# A nanobody against a RelE/ParE family toxin

The surface this nanobody covers is mostly helical, with a short strand along one edge, and mixes hydrophobic side chains with acidic ones. It belongs to a RelE/ParE family toxin from a type II toxin-antitoxin system of an unclassified Parabacteroides.

Target sequence: MEERRIIWLPRAIEDVEEHCAFLAEVNEKRAEELFNLFFSVTDILISHPYIGAKESFLLDFSACYRYLVVWNNYKIIYEVTKEVIFIHTVWDCRKNPLEITVL

Starting nanobody: QVQLVESGGGLVQVGGSLRLSCVVSGSNAISPYMGWYRQAPGKRREMVADIVSPSDINYAGSVKGRFTISRDNAKKTSYLQMNNVKPEDTGVYYCRLGIRRPYWGQGTQVTVSS

In silico complex, binder last:
């Protein structure tokens, strides 16, 4: 049985770094929990690639984008292809959703 | 406030092995990215190995199959296992944490002798 690979794009890695560094200023243990959660939640996509909801603010793009939510604050925007699941960005839901971008 | 301290460098014979460690301290020192770079005298600093994400680990062609990068997030430590070392591996090895806000260690000398 052939499984898809998960590839975190550079923007998503930078987003994780930014979110975790910001939280670590207030609570380092919670930041470590958030860091680990981003990766454990996305590992679920290997076996359940379509579990995330469709992202309506990206419907103008040719690719179908979906998202998972972490701690009610973060959207993990991802794209499913035949062989790869691309993690495009990790968006803070408290920001304007029209500013969400993908590469 | 963020400090990266490399250790484990030193003199090693050709064909031998050496294990480098990089301990990260300080708040805000959390990133998916950890890397090892090296600089030989008169040359540019080059990437040796990095971990971009848990599933994305890369090696320079000159060390592939001989070196292994790993990390222990609970200990905030990155490791570089250097096996079958060659004279060309001589240089100062630097660890790196982060992409947009990179932090660097001060480096540890590795010298390969016959």
């Amino acid at each position: 049985m052939e499984e898809r690979r998960i590839i975190w794009l550079p923007r998503a890695i930078e987003d994780v770094e930014e979110h975790c560094a910001f939280l670590a200023e207030v609570n380092e243990k919670r930041a470590e929990e958030l860091f680990n959660l981003f990766f454990s939640v996305t590992d679920i996509l290997i076996s359940h690639p379509y579990i995330g909801a469709k992202e309506s603010f990206l419907l103008d793009f040719s690719a179908c984008y979906r998202y998972l939510v972490v701690w009610n604050n973060y959207k993990i925007i991802y794209e499913v292809t035949k062989e790869v699941i691309f993690i495009h960005t990790v968006w803070d839901c408290r920001k304007n959703p029209l500013e969400i971008t993908v590469l | 406030q963020v400090q990266l301290v490399e250790s484990g460098g030193g003199l090693v014979q050709v064909g031998g092995s050496l294990r480098l460690s990089c301990v990260v301290s300080g708040s805000n020192a959390i990133s998916p990215y950890m890397g090892w770079y090296r600089q030989a005298p008169g040359k540019r600093r080059e990437m040796v190995a990095d971990i971009v994400s848990p599933s994305d680990i890369n090696y320079a062609g000159s060390v592939k199959g001989r070196f292994t990068i790993s990390r222990d997030n609970a200990k905030k430590t990155s490791y570089l296992q250097m096996n079958n070392v060659k004279p060309e591996d001589t240089g100062v090895y630097y660890c790196r944490l982060g992409i947009r806000r990179p932090y660097w260690g001060q480096g540890t000398q590795v010298t390969v002798s016959s």

The binder's CDR1 loop lies across the helices near target E17 and F35, CDR2 reaches the strand at target W8, and CDR3 meets target I13 and E14. Numbering is sequential along each chain and follows no antibody scheme. All structures and outcomes here are computed, and none comes from an experiment. Each candidate is made from the running best and compared with it.

## S to W at position 27

Binder S27, in CDR1, only grazes target A24. The candidate ranks worse. It has no reliably predicted pose, so contacts cannot explain the loss.

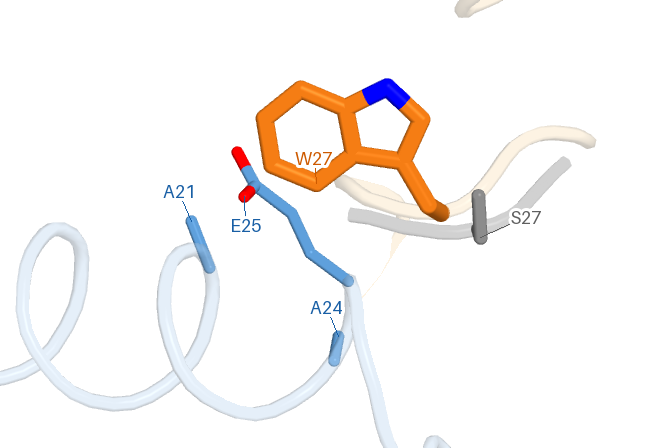
S to W at position 27, with the old side chain gray, the new one orange, and target A21, A24 and E25 blue. Here and below, any dashes link polar atoms that lie close in one sampled model; the text follows the consensus of the predictions, so the two can differ.

## I to F at position 99

In CDR3, I99 rests against target I13 while its backbone hydrogen-bonds to E17. The edit is predicted to stabilize the complex and is carried forward. F99 keeps those contacts and also reaches target P10 and E14, so the broader ring probably helps by covering more of the helix.

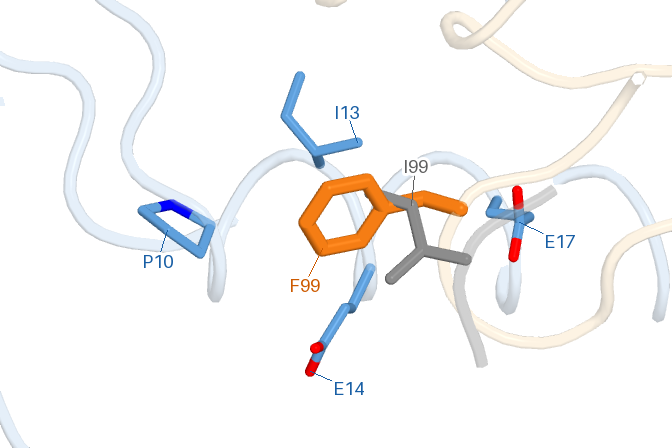
I to F at position 99, beside target P10, I13, E14 and E17.

## S to L at position 55

S55, in CDR2, hydrogen-bonds to the backbone of target I6. This candidate scores below the running best. Leucine has no hydroxyl and merely brushes target D43, apparently giving up the bond for little packing in return.

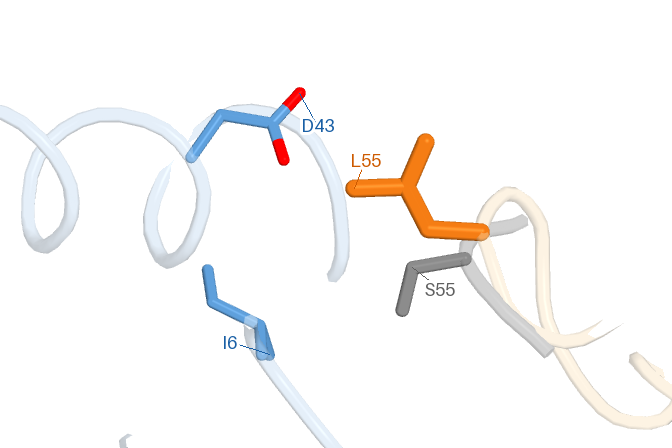
S to L at position 55, with target I6 and D43.

## I to H at position 30 and S to Y at position 31

In CDR1, I30 nestles among target C20, A31, E32 and F35, and S31 hydrogen-bonds to target E17. The pair ranks worse. H30 retains only E32 and F35, and Y31 touches E17 without the bond. Binder N28 and S55 also lose hydrogen bonds, and K76 its salt bridge to target E32. Polar histidine may suit this largely hydrophobic patch poorly, but either edit could be responsible.

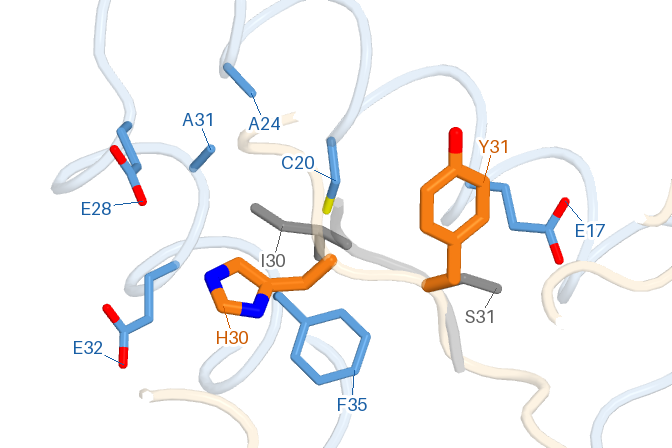
I to H at position 30 and S to Y at position 31, near target E17, C20, E32 and F35.

## P to L at position 32

P32, in CDR1, sits centrally against target I13, V16, E17, F35 and F39. The candidate scores far below the running best and cannot be placed with confidence. Proline restricts the backbone, and the loop in this design may depend on that restraint.

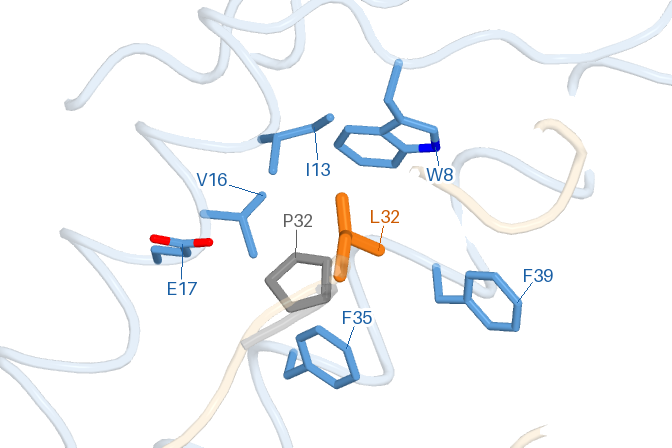
P to L at position 32, among target I13, V16, F35 and F39.

## P to I at position 32 and V to M at position 52

The same proline changes along with CDR2's V52, which also touches target I13. Together the edits are predicted to destabilize the complex greatly. No dependable pose emerges, and their effects cannot be separated.

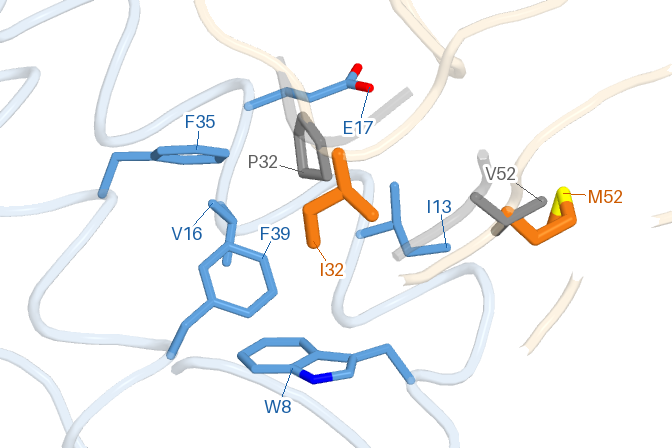
P to I at position 32 and V to M at position 52, with target W8, I13 and F39.

## P to I at position 54 and G to S at position 98

P54 in CDR2 leans on target F39, while G98 in CDR3 scarcely reaches target E17. This candidate ranks far worse. S98 gains a hydrogen bond to E17, but I54 leaves F39 and only skims target D43, and binder N28 loses its bond to the backbone of target E25. Either edit may have shifted how the binder sits.

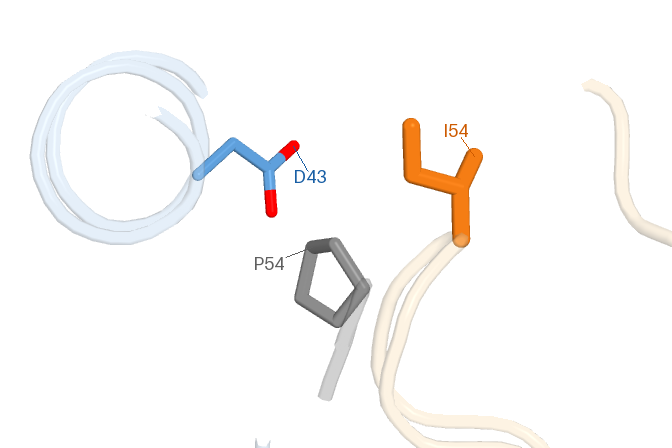
P to I at position 54 near target D43, with the old binder laid onto the new pose.

## I to F at position 30 and P to I at position 54

Binder I30 contacts target C20, A31, E32 and F35, and binder P54 contacts F39. The candidate scores above the running best, and both edits are kept.

F30 and I54 have the same partners as their predecessors. Binder V52 now touches target W8, and D56 bonds to that residue's backbone. Binder N28 trades its bond to target E25 for one to E28, while P32 loses touch with target E17 and F35. Phenylalanine may fill its patch more fully, though neither edit is tested alone. Since I54 is tolerated here, its earlier setback plausibly reflects the presence of S98 or the absence of F30.

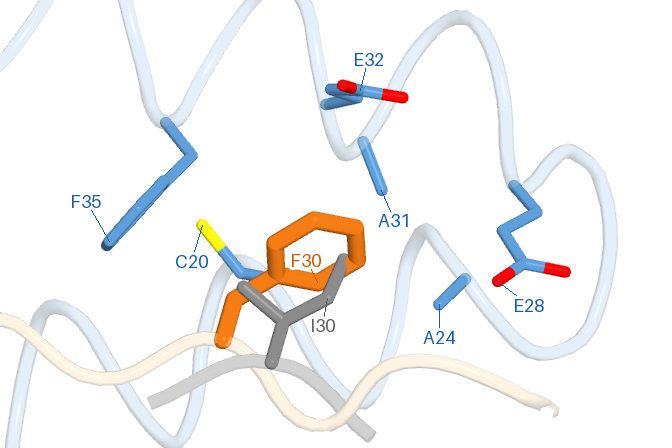
I to F at position 30, beside target C20, A31, E32 and F35.

## D to M at position 56

D56, in CDR2, touches target I7 and hydrogen-bonds to the backbone of W8. Methionine ranks worse. It lies against both residues without the bond, and binder I54 and R71 lose contact with target F39. A polar link to the strand may help position the loop in this design.

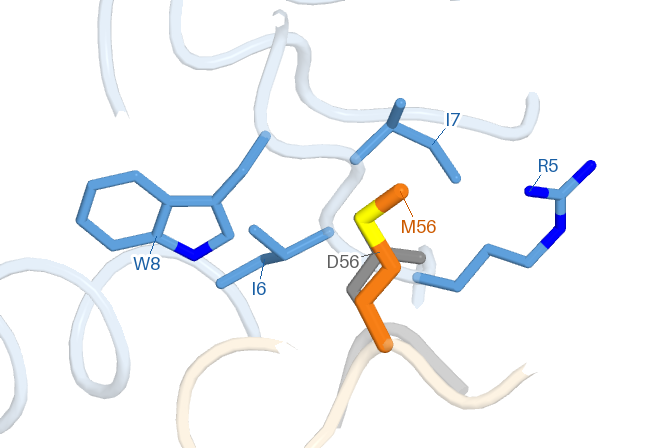
D to M at position 56, along target R5, I6, I7 and W8.

## F to Y at position 30 and S to N at position 55

Binder F30 occupies the patch around target C20 and F35, while S55 now only grazes target I6 and I46. The candidate ranks about level and is not kept. Y30 adds a hydrogen bond to target E28, and N55 one to D43. Losses may offset these gains: binder N28, I54 and F99 give up their respective interactions with target E28, F39 and E14.

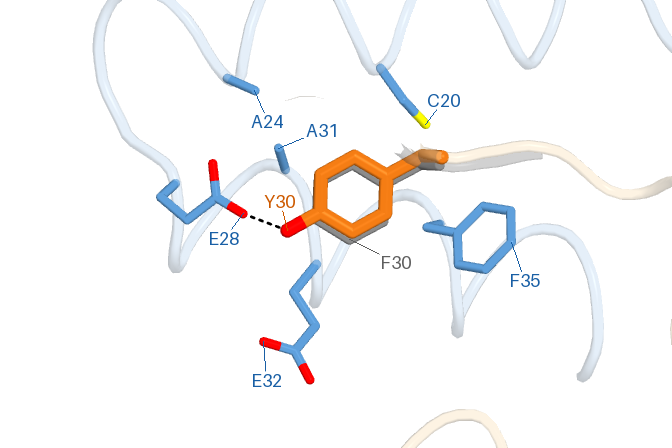
F to Y at position 30, near target C20, E28, E32 and F35.

## S to T at position 53

In CDR2, S53 lies against target W8 and F39. The edit is predicted to destabilize the complex. T53 keeps W8 but exchanges F39 for I13, and neighboring contacts rearrange, with binder V52 leaving W8. The extra methyl group may crowd this spot.

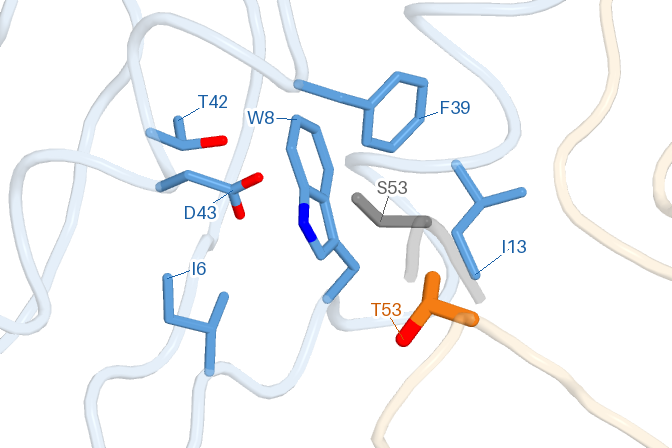
S to T at position 53, among target W8, I13, F39 and T42.

## P to V at position 32

Binder P32 now touches target I13, V16 and F39. Valine scores far below the running best, with no trustworthy pose. Its branching next to the backbone may fit the loop poorly.

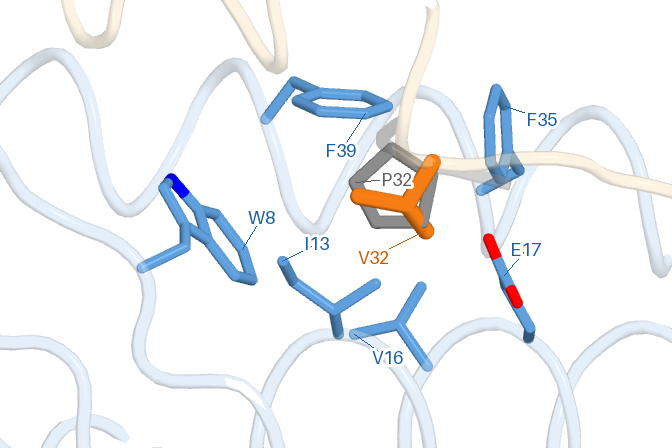
P to V at position 32, with target I13, V16 and F39.

## P to Y at position 32

Tyrosine replaces the proline facing target I13, V16 and F39. The candidate ranks far worse. Its placement is uncertain, so crowding by the ring is only a possible explanation.

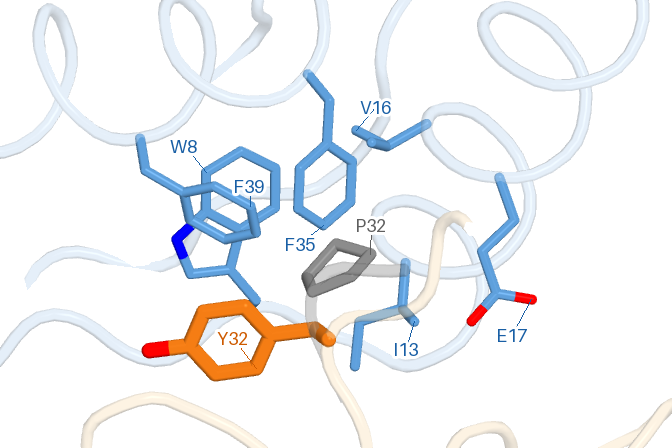
P to Y at position 32, near target I13, V16, F35 and F39.

## P to W at position 32

Tryptophan takes the place of the same proline, beside target I13, V16 and F39. The prediction is a strongly destabilized complex. Again there is no reliable pose to inspect, but the indole may be too bulky.

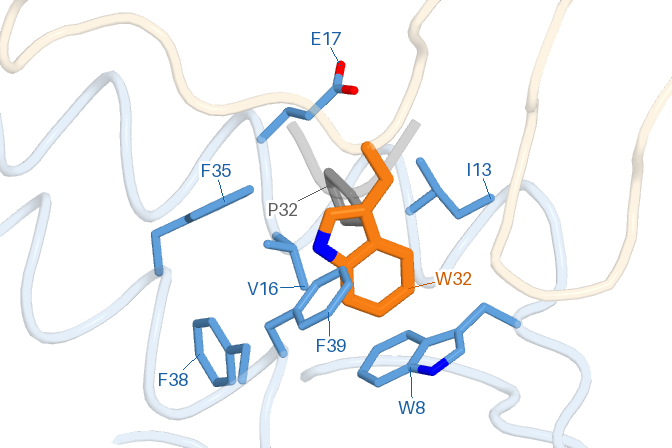
P to W at position 32, with target W8, F35, F38 and F39.

## P to L at position 32, with F30 and I54 present

Leucine replaces the proline that contacts target I13, V16 and F39. This candidate ranks better and becomes the running best. L32 keeps V16 and F39, gives up I13, and reaches target W8 and F35. Binder S53 leaves W8 and hydrogen-bonds to target T42, while D56 loses its bond to the strand.

The same edit ranks far worse in the earlier design, which differs only at positions 30 and 54. Those edits may reseat the loops so that leucine, longer than valine and slimmer than an aromatic ring, fits the hydrophobic cluster.

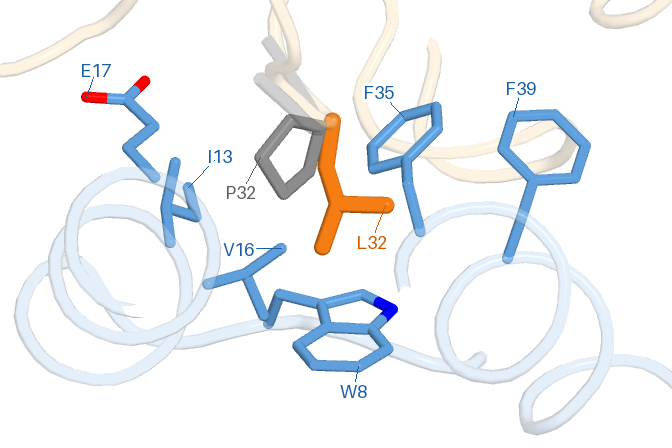
P to L at position 32, among target W8, V16, F35 and F39.

## F to Y at position 99

Binder F99 covers target P10, I13 and E14, with its backbone bonded to E17. Tyrosine scores about the same, so F99 stays. Y99 preserves these contacts, and binder S27 gains a hydrogen bond to target E28. The added hydroxyl seems to contribute little.

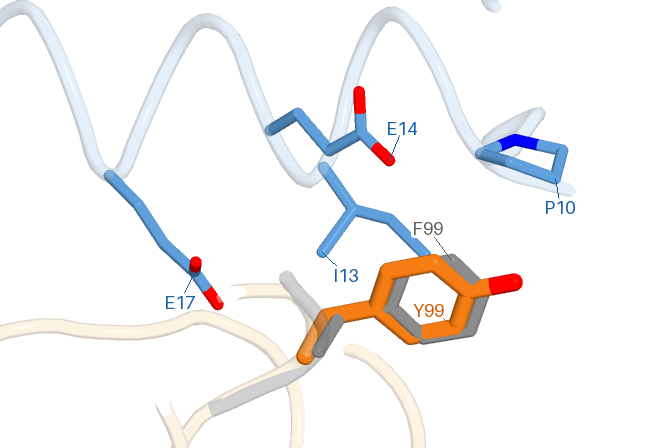
F to Y at position 99, beside target P10, I13, E14 and E17.

## What the target asks of a binder

The best design ranks far better than the start. It carries I to F at position 30, P to L at position 32, P to I at position 54 and I to F at position 99.

Final nanobody: QVQLVESGGGLVQVGGSLRLSCVVSGSNAFSLYMGWYRQAPGKRREMVADIVSISDINYAGSVKGRFTISRDNAKKTSYLQMNNVKPEDTGVYYCRLGFRRPYWGQGTQVTVSS

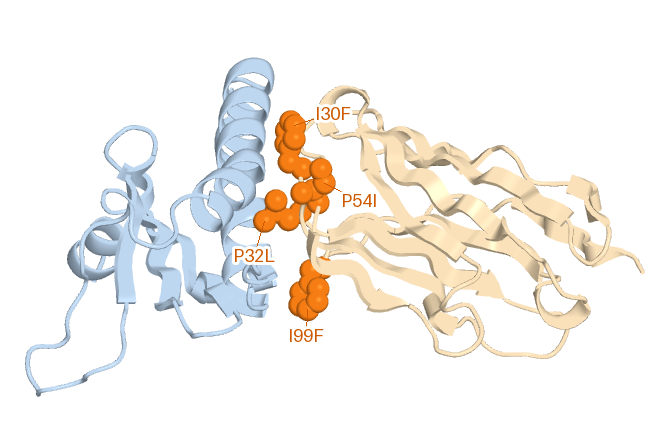
The whole final complex, with the target pale blue, the binder pale orange, and side chains that differ from the start as orange spheres.

The predictions favor hydrophobic side chains matched to each patch. Binder position 99 suits an aromatic ring over target P10, I13 and E14. Binder F30 covers target C20, A31, E32 and F35, and I54 meets target F39. With that pair present, leucine is favored at position 32; without it, proline ranks far better.

Polar contacts surround this core in the modelled complex. Target E17 hydrogen-bonds to binder S31 and the backbones of F99 and R100, and target T42 to the small S53. From the binder's framework, N73 bonds to target N36 and K76 pairs with target E32.

The predictions disfavor valine, tyrosine or tryptophan at position 32, tryptophan at 27, threonine at 53, and the hydrophobic replacements tried at 55 and 56. Extra hydrogen bonds bring no clear gain in the candidates carrying tyrosine at 30 or 99. An edit that ranks poorly can still merit another try once its neighbors have changed.